A minibinder for a CotB mutant

The binder covers a mostly helical surface on a CotB mutant from Cyanobacteriota, where nonpolar patches lie among acidic and basic side chains. It has 72 residues and lays two helices across this surface. All structures and binding effects described here are computed, not measured.

Target sequence: MTSMPESQPLPDPEALREAIGSGDPMRALPSLARLREFPSTDDDALVVPLLILGSEQSAFVVRSLSCSGLGMRRNEQGWAVLTRLVSADEDANVRAEAANALASFGVERSWTLLRERFVVDDAWLVRCSILSAFAEDPSINPAWLLDLAQLAINDGDGTVRVGGAEILGRLVHDSAPQAAEARALLQELQRDGDHRVVAAALNGLQS

Starting binder: MLSKEDAEELFKRYKKRYKFIERHAESDDDDDDDEDEEIREKLMFIFELLKEQSEELADEIDEVIEILKKLS

Each candidate adds mutations to the incumbent, the best binder so far, and is compared with it. Residues belong to the binder unless marked as the target's.

1. What do Leu10Lys and Ile21Leu, both in the first helix, do to the starting design? Prediction: The rank is about the same, and the incumbent stays. Lys10 rests against target Leu65 as leucine did, plausibly using the nonpolar stem of its side chain. Leu21 likewise preserves the contact with target Trp124.

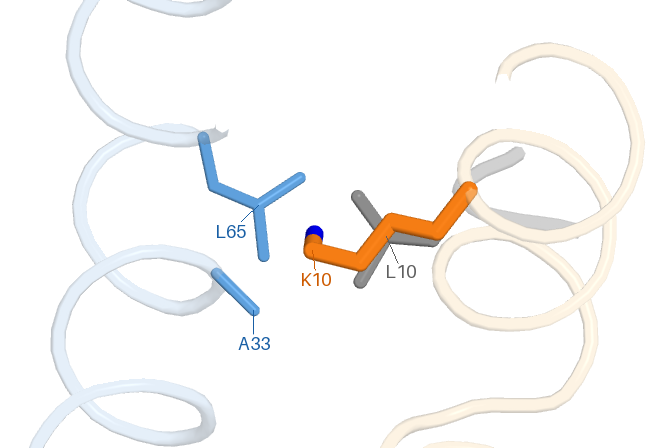
Leu10Lys near target Ala33 and Leu65, with the old side chain gray, the new one orange and target residues blue. These views use one predicted model apiece and draw its polar contacts as dashes; the discussion ignores those that don't recur across predictions.

2. How do Asp36Asn and Glu52Leu fare in the second helix? Prediction: The effect is neutral, so neither is kept. Asn36 inherits aspartate's hydrogen bond to target Trp124, and Leu52 replaces glutamate against target Met26. Neither contact seems to need a negative charge.

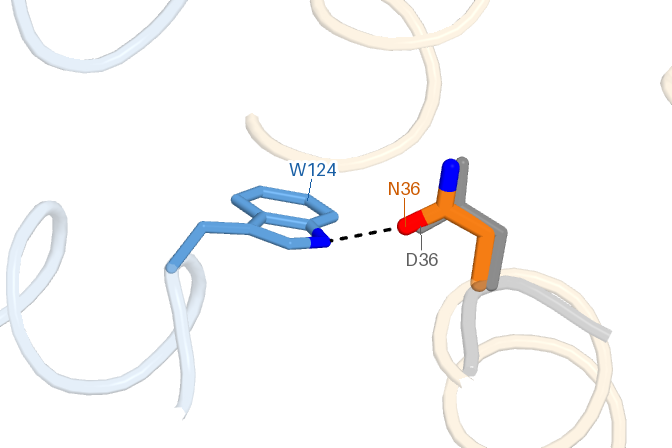
Asp36Asn beside target Trp124.

3. What follows from Leu10Glu, Asp36Ala and Glu52Lys? Prediction: There is no clear change, and the incumbent stands. Position 10 trades contact with target Leu65 for a salt bridge to target Arg36, while Lys52 still meets target Met26. Ala36 cannot make the hydrogen bond to target Trp124, but Glu35 bonds to that residue's backbone, perhaps compensating.

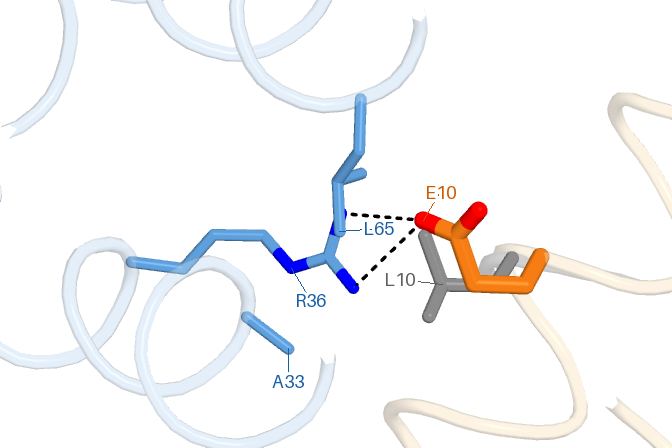
Leu10Glu with target Ala33, Arg36 and Leu65.

4. How does a candidate with Asp6Asn, Ser27Gln and Lys42Asn compare? Prediction: It ranks higher and becomes the incumbent. In the first helix, Asn6 exchanges a salt bridge with target Arg36 for hydrogen bonds to that residue's backbone and to target Glu37. In the loop, where serine only grazed target Arg196, the longer Gln27 hydrogen-bonds to target Gly158, Thr159 and Arg196. In the second helix, Asn42 gives up a salt bridge to target Asp91 and lies against target Phe60, Val61 and Asn93. The new hydrogen bonds may outweigh the lost ion pairs, though no mutation is isolated.

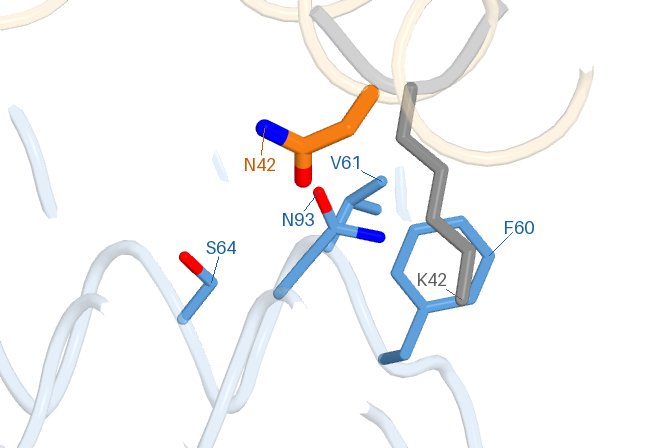
Lys42Asn with target Phe60, Val61, Ser64 and Asn93, the old binder laid onto the new pose.

5. What happens with Leu2Gly, Asn6Lys, Tyr14Ile and Leu49Lys? Prediction: The loss is large, and the candidate is dropped. It has no reliable placement, so only the old contacts offer clues. Leu2, near the chain's start, covered target Ala33 and Glu37; Asn6 bonded to target Arg36 and Glu37; Tyr14 bonded to target Ser64; and Leu49 met target Leu29 and Pro30. Removing a hydroxyl or charging a nonpolar contact could each be costly.

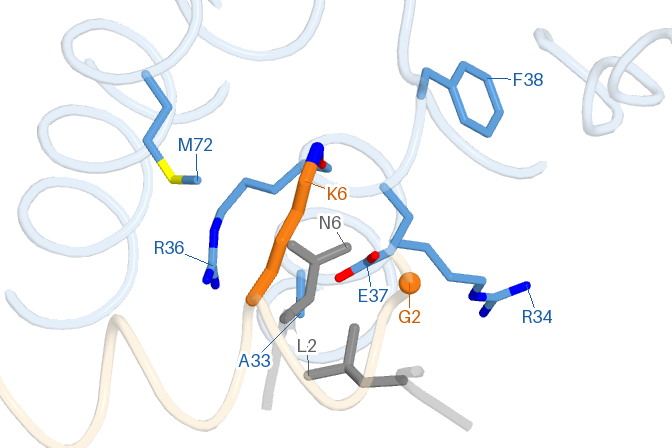
Asn6Lys and Leu2Gly with target Ala33, Arg34, Arg36, Glu37, Phe38 and Met72.

6. Where do Arg17Gln, Ile21Val, His24Gln and Phe45Glu leave the design? Prediction: It stays about level, and the incumbent remains. Gln17 replaces a salt bridge to target Glu97 with a hydrogen bond to target Asn93. Val21 still touches target Trp124, and Gln24 retains histidine's hydrogen bond to target Asp157. Glu45 leaves target Met26, Leu29 and Val61 for target Phe60. Gains and losses may cancel.

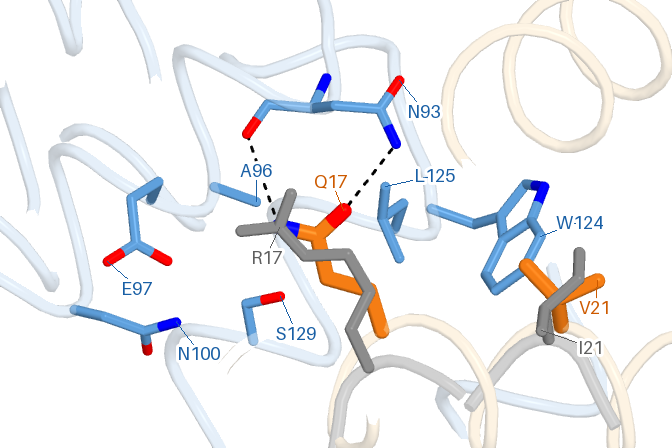
Arg17Gln and Ile21Val amid target Asn93, Glu97, Trp124 and Leu125.

7. What is the effect of Asn6Ser with Gln27Gly? Prediction: The effect is negative, so both are discarded. Ser6 keeps a hydrogen bond to target Glu37 but loses the one to target Arg36's backbone. Gly27, lacking a side chain, forfeits glutamine's bonds to target Gly158, Thr159 and Arg196. Shorter reach at either site could explain the loss.

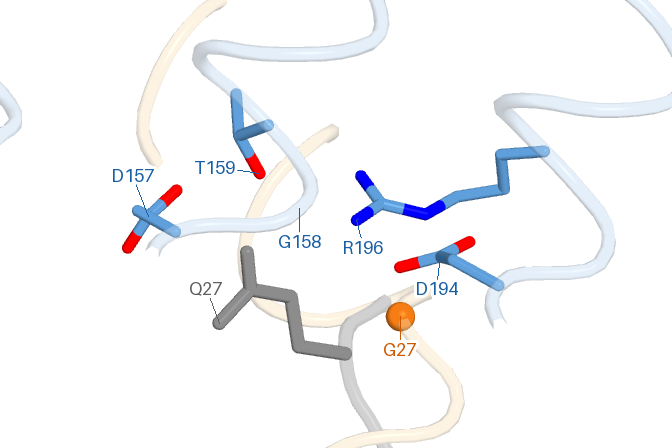
Gln27Gly near target Gly158, Thr159 and Arg196.

8. How do Arg17Phe and Phe20Ala, midway along the first helix, perform? Prediction: The candidate ranks lower and is set aside. Phe17 lies against target Ala96, Glu97 and Leu125 but cannot form arginine's salt bridge. Phe20 spanned target Trp124, Leu125, Cys128, Ser129 and Ser132, whereas alanine reaches only the tryptophan. The new ring apparently fails to repay these losses.

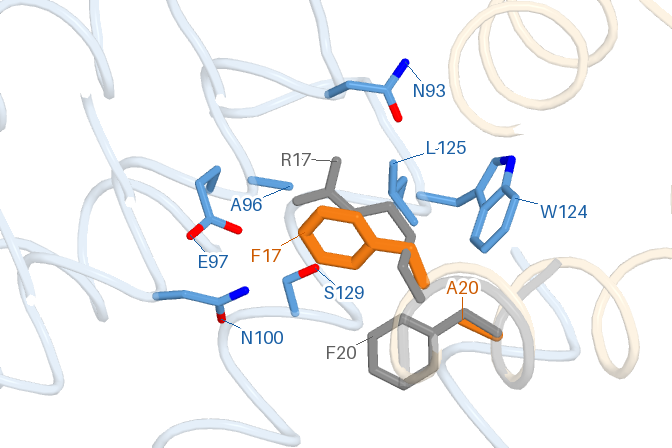
Arg17Phe and Phe20Ala with target Ala96, Glu97, Trp124, Leu125 and Ser129.

9. What comes of Leu2Met, Tyr14Trp and Glu35Arg? Prediction: Binding is expected to be much weaker, and the incumbent holds. The binder shifts on the target. Trp14 meets target Val61 and Leu65 but loses tyrosine's hydrogen bond to target Ser64. Met2 moves from target Glu37 toward target Leu29 and Pro30, and position 35 remains marginal. The bulkier ring may force the shift, but that is an inference.

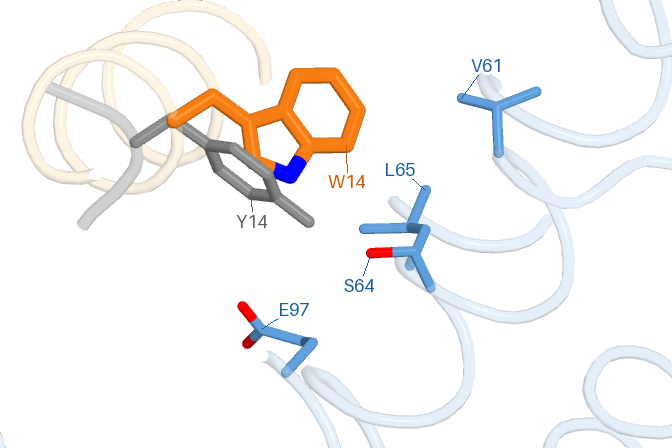
Tyr14Trp among target Val61, Ser64, Leu65 and Glu97.

10. How does the combination Arg13Tyr, His24Leu and Ile39Lys rank? Prediction: It ranks far lower and is not kept. No dependable binding arrangement emerges. Previously, Arg13 paired with target Glu97, His24 bonded to target Asp157, and Ile39, in the second helix, lay against target Trp124 and Leu125. Leucine cannot replace that hydrogen bond, and lysine brings charge to a nonpolar patch; either may contribute.

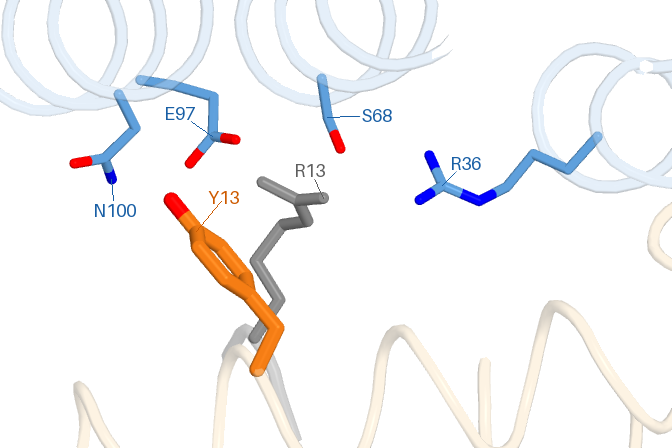
Arg13Tyr with target Arg36, Ser68, Glu97 and Asn100, the variant laid onto the earlier design's pose.

11. What do Leu2Ile, Arg17Gln, Ile21Val and His24Lys do together? Prediction: They give a gain and form the new incumbent. Lys24 turns the hydrogen bond with target Asp157 into a salt bridge while staying against target Trp124. Ile2 leaves target Glu37 and covers target Leu29, Pro30 and Ala33. Gln17 again trades target Glu97 for Asn93, and Val21 now only brushes target Trp124. Those last two mutations also appeared in the level candidate 6, which points tentatively to Lys24, Ile2 or the retained Phe45 as the difference.

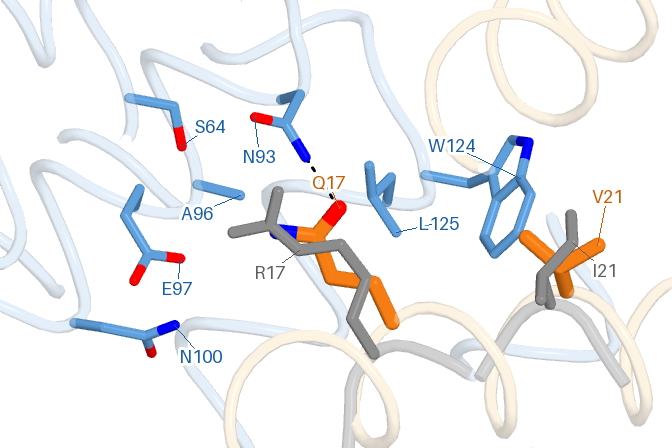
Arg17Gln and Ile21Val near target Asn93, Glu97, Trp124 and Leu125.

12. What results from Phe45Met, Leu50Lys and Gln53Asp in the second helix? Prediction: The effect is strongly negative, and none is carried forward. The binder's position becomes uncertain. Phe45 had touched target Phe60, Leu50 had skimmed target Leu29, and Gln53 had bonded to target Met26's backbone while resting on target Leu29 and Pro30. Since candidate 6 tolerated losing Phe45, the new charges near this nonpolar patch are plausible causes.

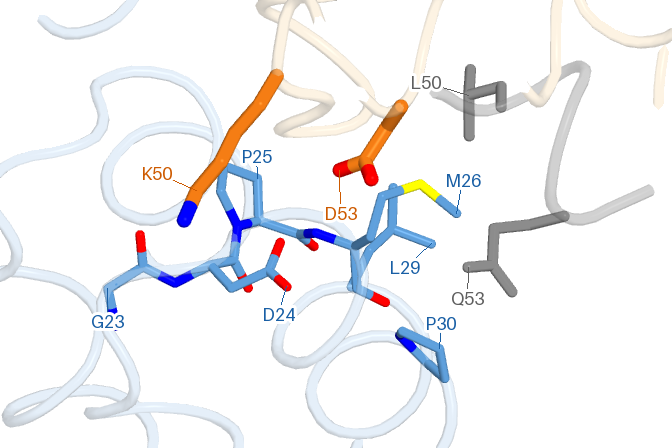
Gln53Asp and Leu50Lys near target Met26, Leu29 and Pro30, the variant laid onto the earlier design's pose.

13. How do Ile2Val and Lys24Phe affect the design? Prediction: A large loss follows, leaving the incumbent in place. The shorter Val2 keeps target Ala33 but loses target Leu29 and Pro30. Phe24 still meets target Trp124 but cannot pair with target Asp157, and Gln17 loses its bond to target Asn93. Nonpolar contact alone appears insufficient at position 24, although Val2 may share responsibility.

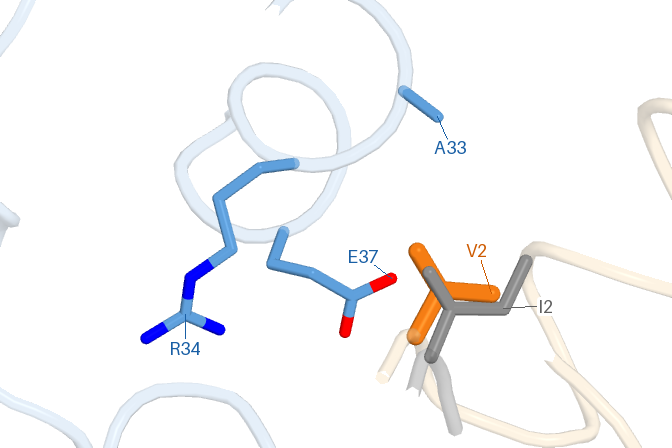
Ile2Val with target Ala33, Arg34 and Glu37, the old binder laid onto the new pose.

14. What about Leu10Val, Arg23Phe, Glu35Thr and Phe45Asn? Prediction: The candidate falls far below the incumbent and is dropped. It cannot be placed with confidence. In the first helix, Arg23 had formed a salt bridge with target Glu166 and lain along target Thr159 and Val162; phenylalanine cannot supply that charge. The other mutations shorten side chains that touched the target: Leu10 at target Arg36 and Leu65, Glu35 at target Ala123, and Phe45 at target Phe60. Their effects cannot be separated.

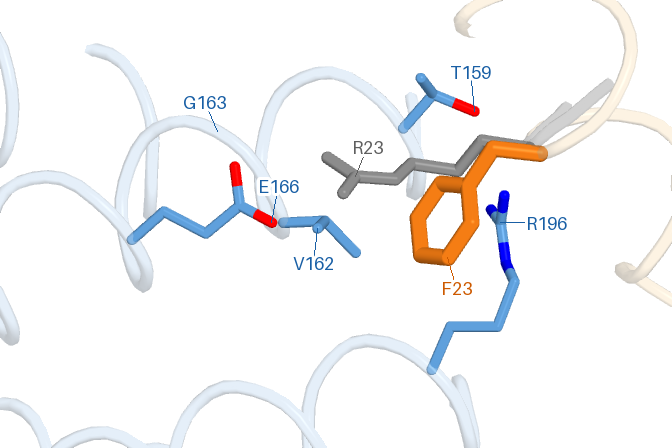
Arg23Phe with target Thr159, Val162, Gly163, Glu166 and Arg196.

15. What is the result of Arg13Glu with Phe20Met? Prediction: The candidate is expected to bind more tightly and becomes the incumbent. Glu13 keeps a hydrogen bond to target Ser68 and removes a positive charge near target Arg36, but replaces the salt bridge to target Glu97 with a like-charge approach. Met20 covers phenylalanine's patch except for target Ser132. Meanwhile, Tyr14 gains hydrogen bonds to the backbone of target Ser64 and Leu65. Better seating of the helix may help, as the mutated residues' own contacts do not readily explain the gain.

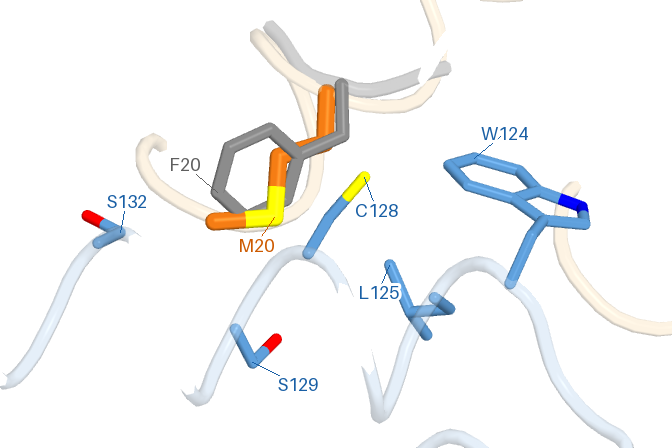
Phe20Met against target Trp124, Leu125, Cys128, Ser129 and Ser132.

16. How does Val21Tyr combined with Lys24Glu fare? Prediction: It ranks far lower, and the incumbent stays. Valine only brushed target Trp124, and Tyr21 makes no lasting target contact. Glu24 remains against the tryptophan but loses the salt bridge to target Asp157. An acid is a poor partner for aspartate, making this the likelier cause, though it is not isolated.

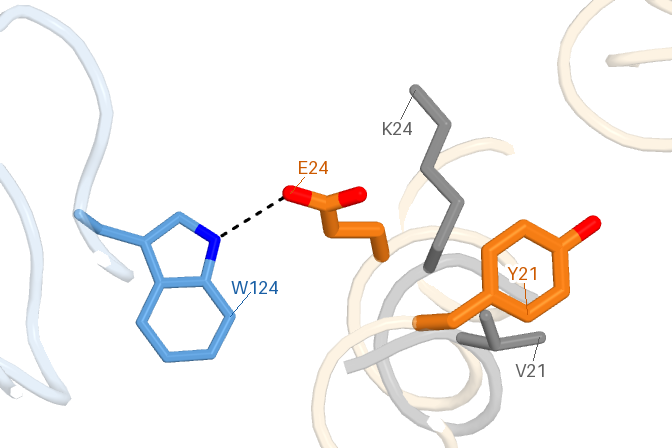
Lys24Glu and Val21Tyr beside target Trp124, the old binder laid onto the new pose.

The best design is candidate 15, which also carries the mutations of candidates 4 and 11. It ranks far above the start, and its predicted interface is confident.

Final binder: MISKENAEELFKEYKKQYKMVERKAEQDDDDDDDEDEEIRENLMFIFELLKEQSEELADEIDEVIEILKKLS

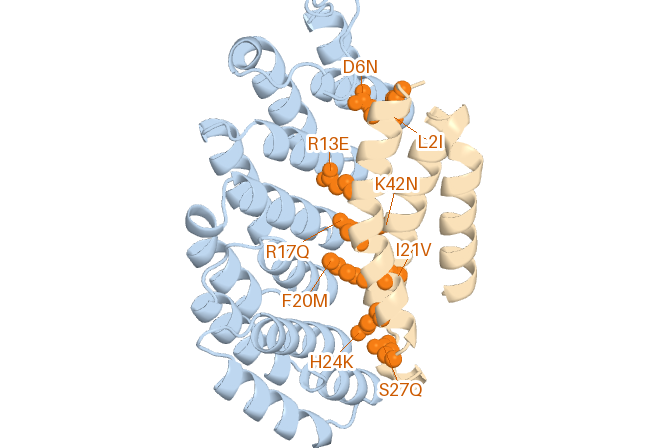
The final complex, with the target pale blue, the binder pale orange and side chains that differ from the start as orange spheres.

The predictions favor nonpolar cover for the target's hydrophobic patches. Met20 and Ile39 cover target Trp124 and Leu125; Phe45, Ile46 and Leu49 cover the patch around target Phe60 and Val61; and Ile2 covers target Leu29, Pro30 and Ala33.

Around these, they favor matched polar partners: Lys24 for target Asp157, Arg23 for target Glu166, and the Tyr14 hydroxyl for target Ser64. Neutral amides suit positions 6, 17, 42 and 53, bonding respectively to target Glu37, Asn93, Asp91 and Met26's backbone. Gln27 is retained but makes no final contact, so its role is uncertain. Positions 10, 36 and 52 tolerate several substitutions.

The predictions disfavor nonpolar or acidic residues at position 24, replacing Tyr14 or Arg23, very small side chains at 2 or 20, and new charges at 39, 49, 50 or 53. Because every candidate combines mutations, these are patterns across designs, with no single substitution tested alone.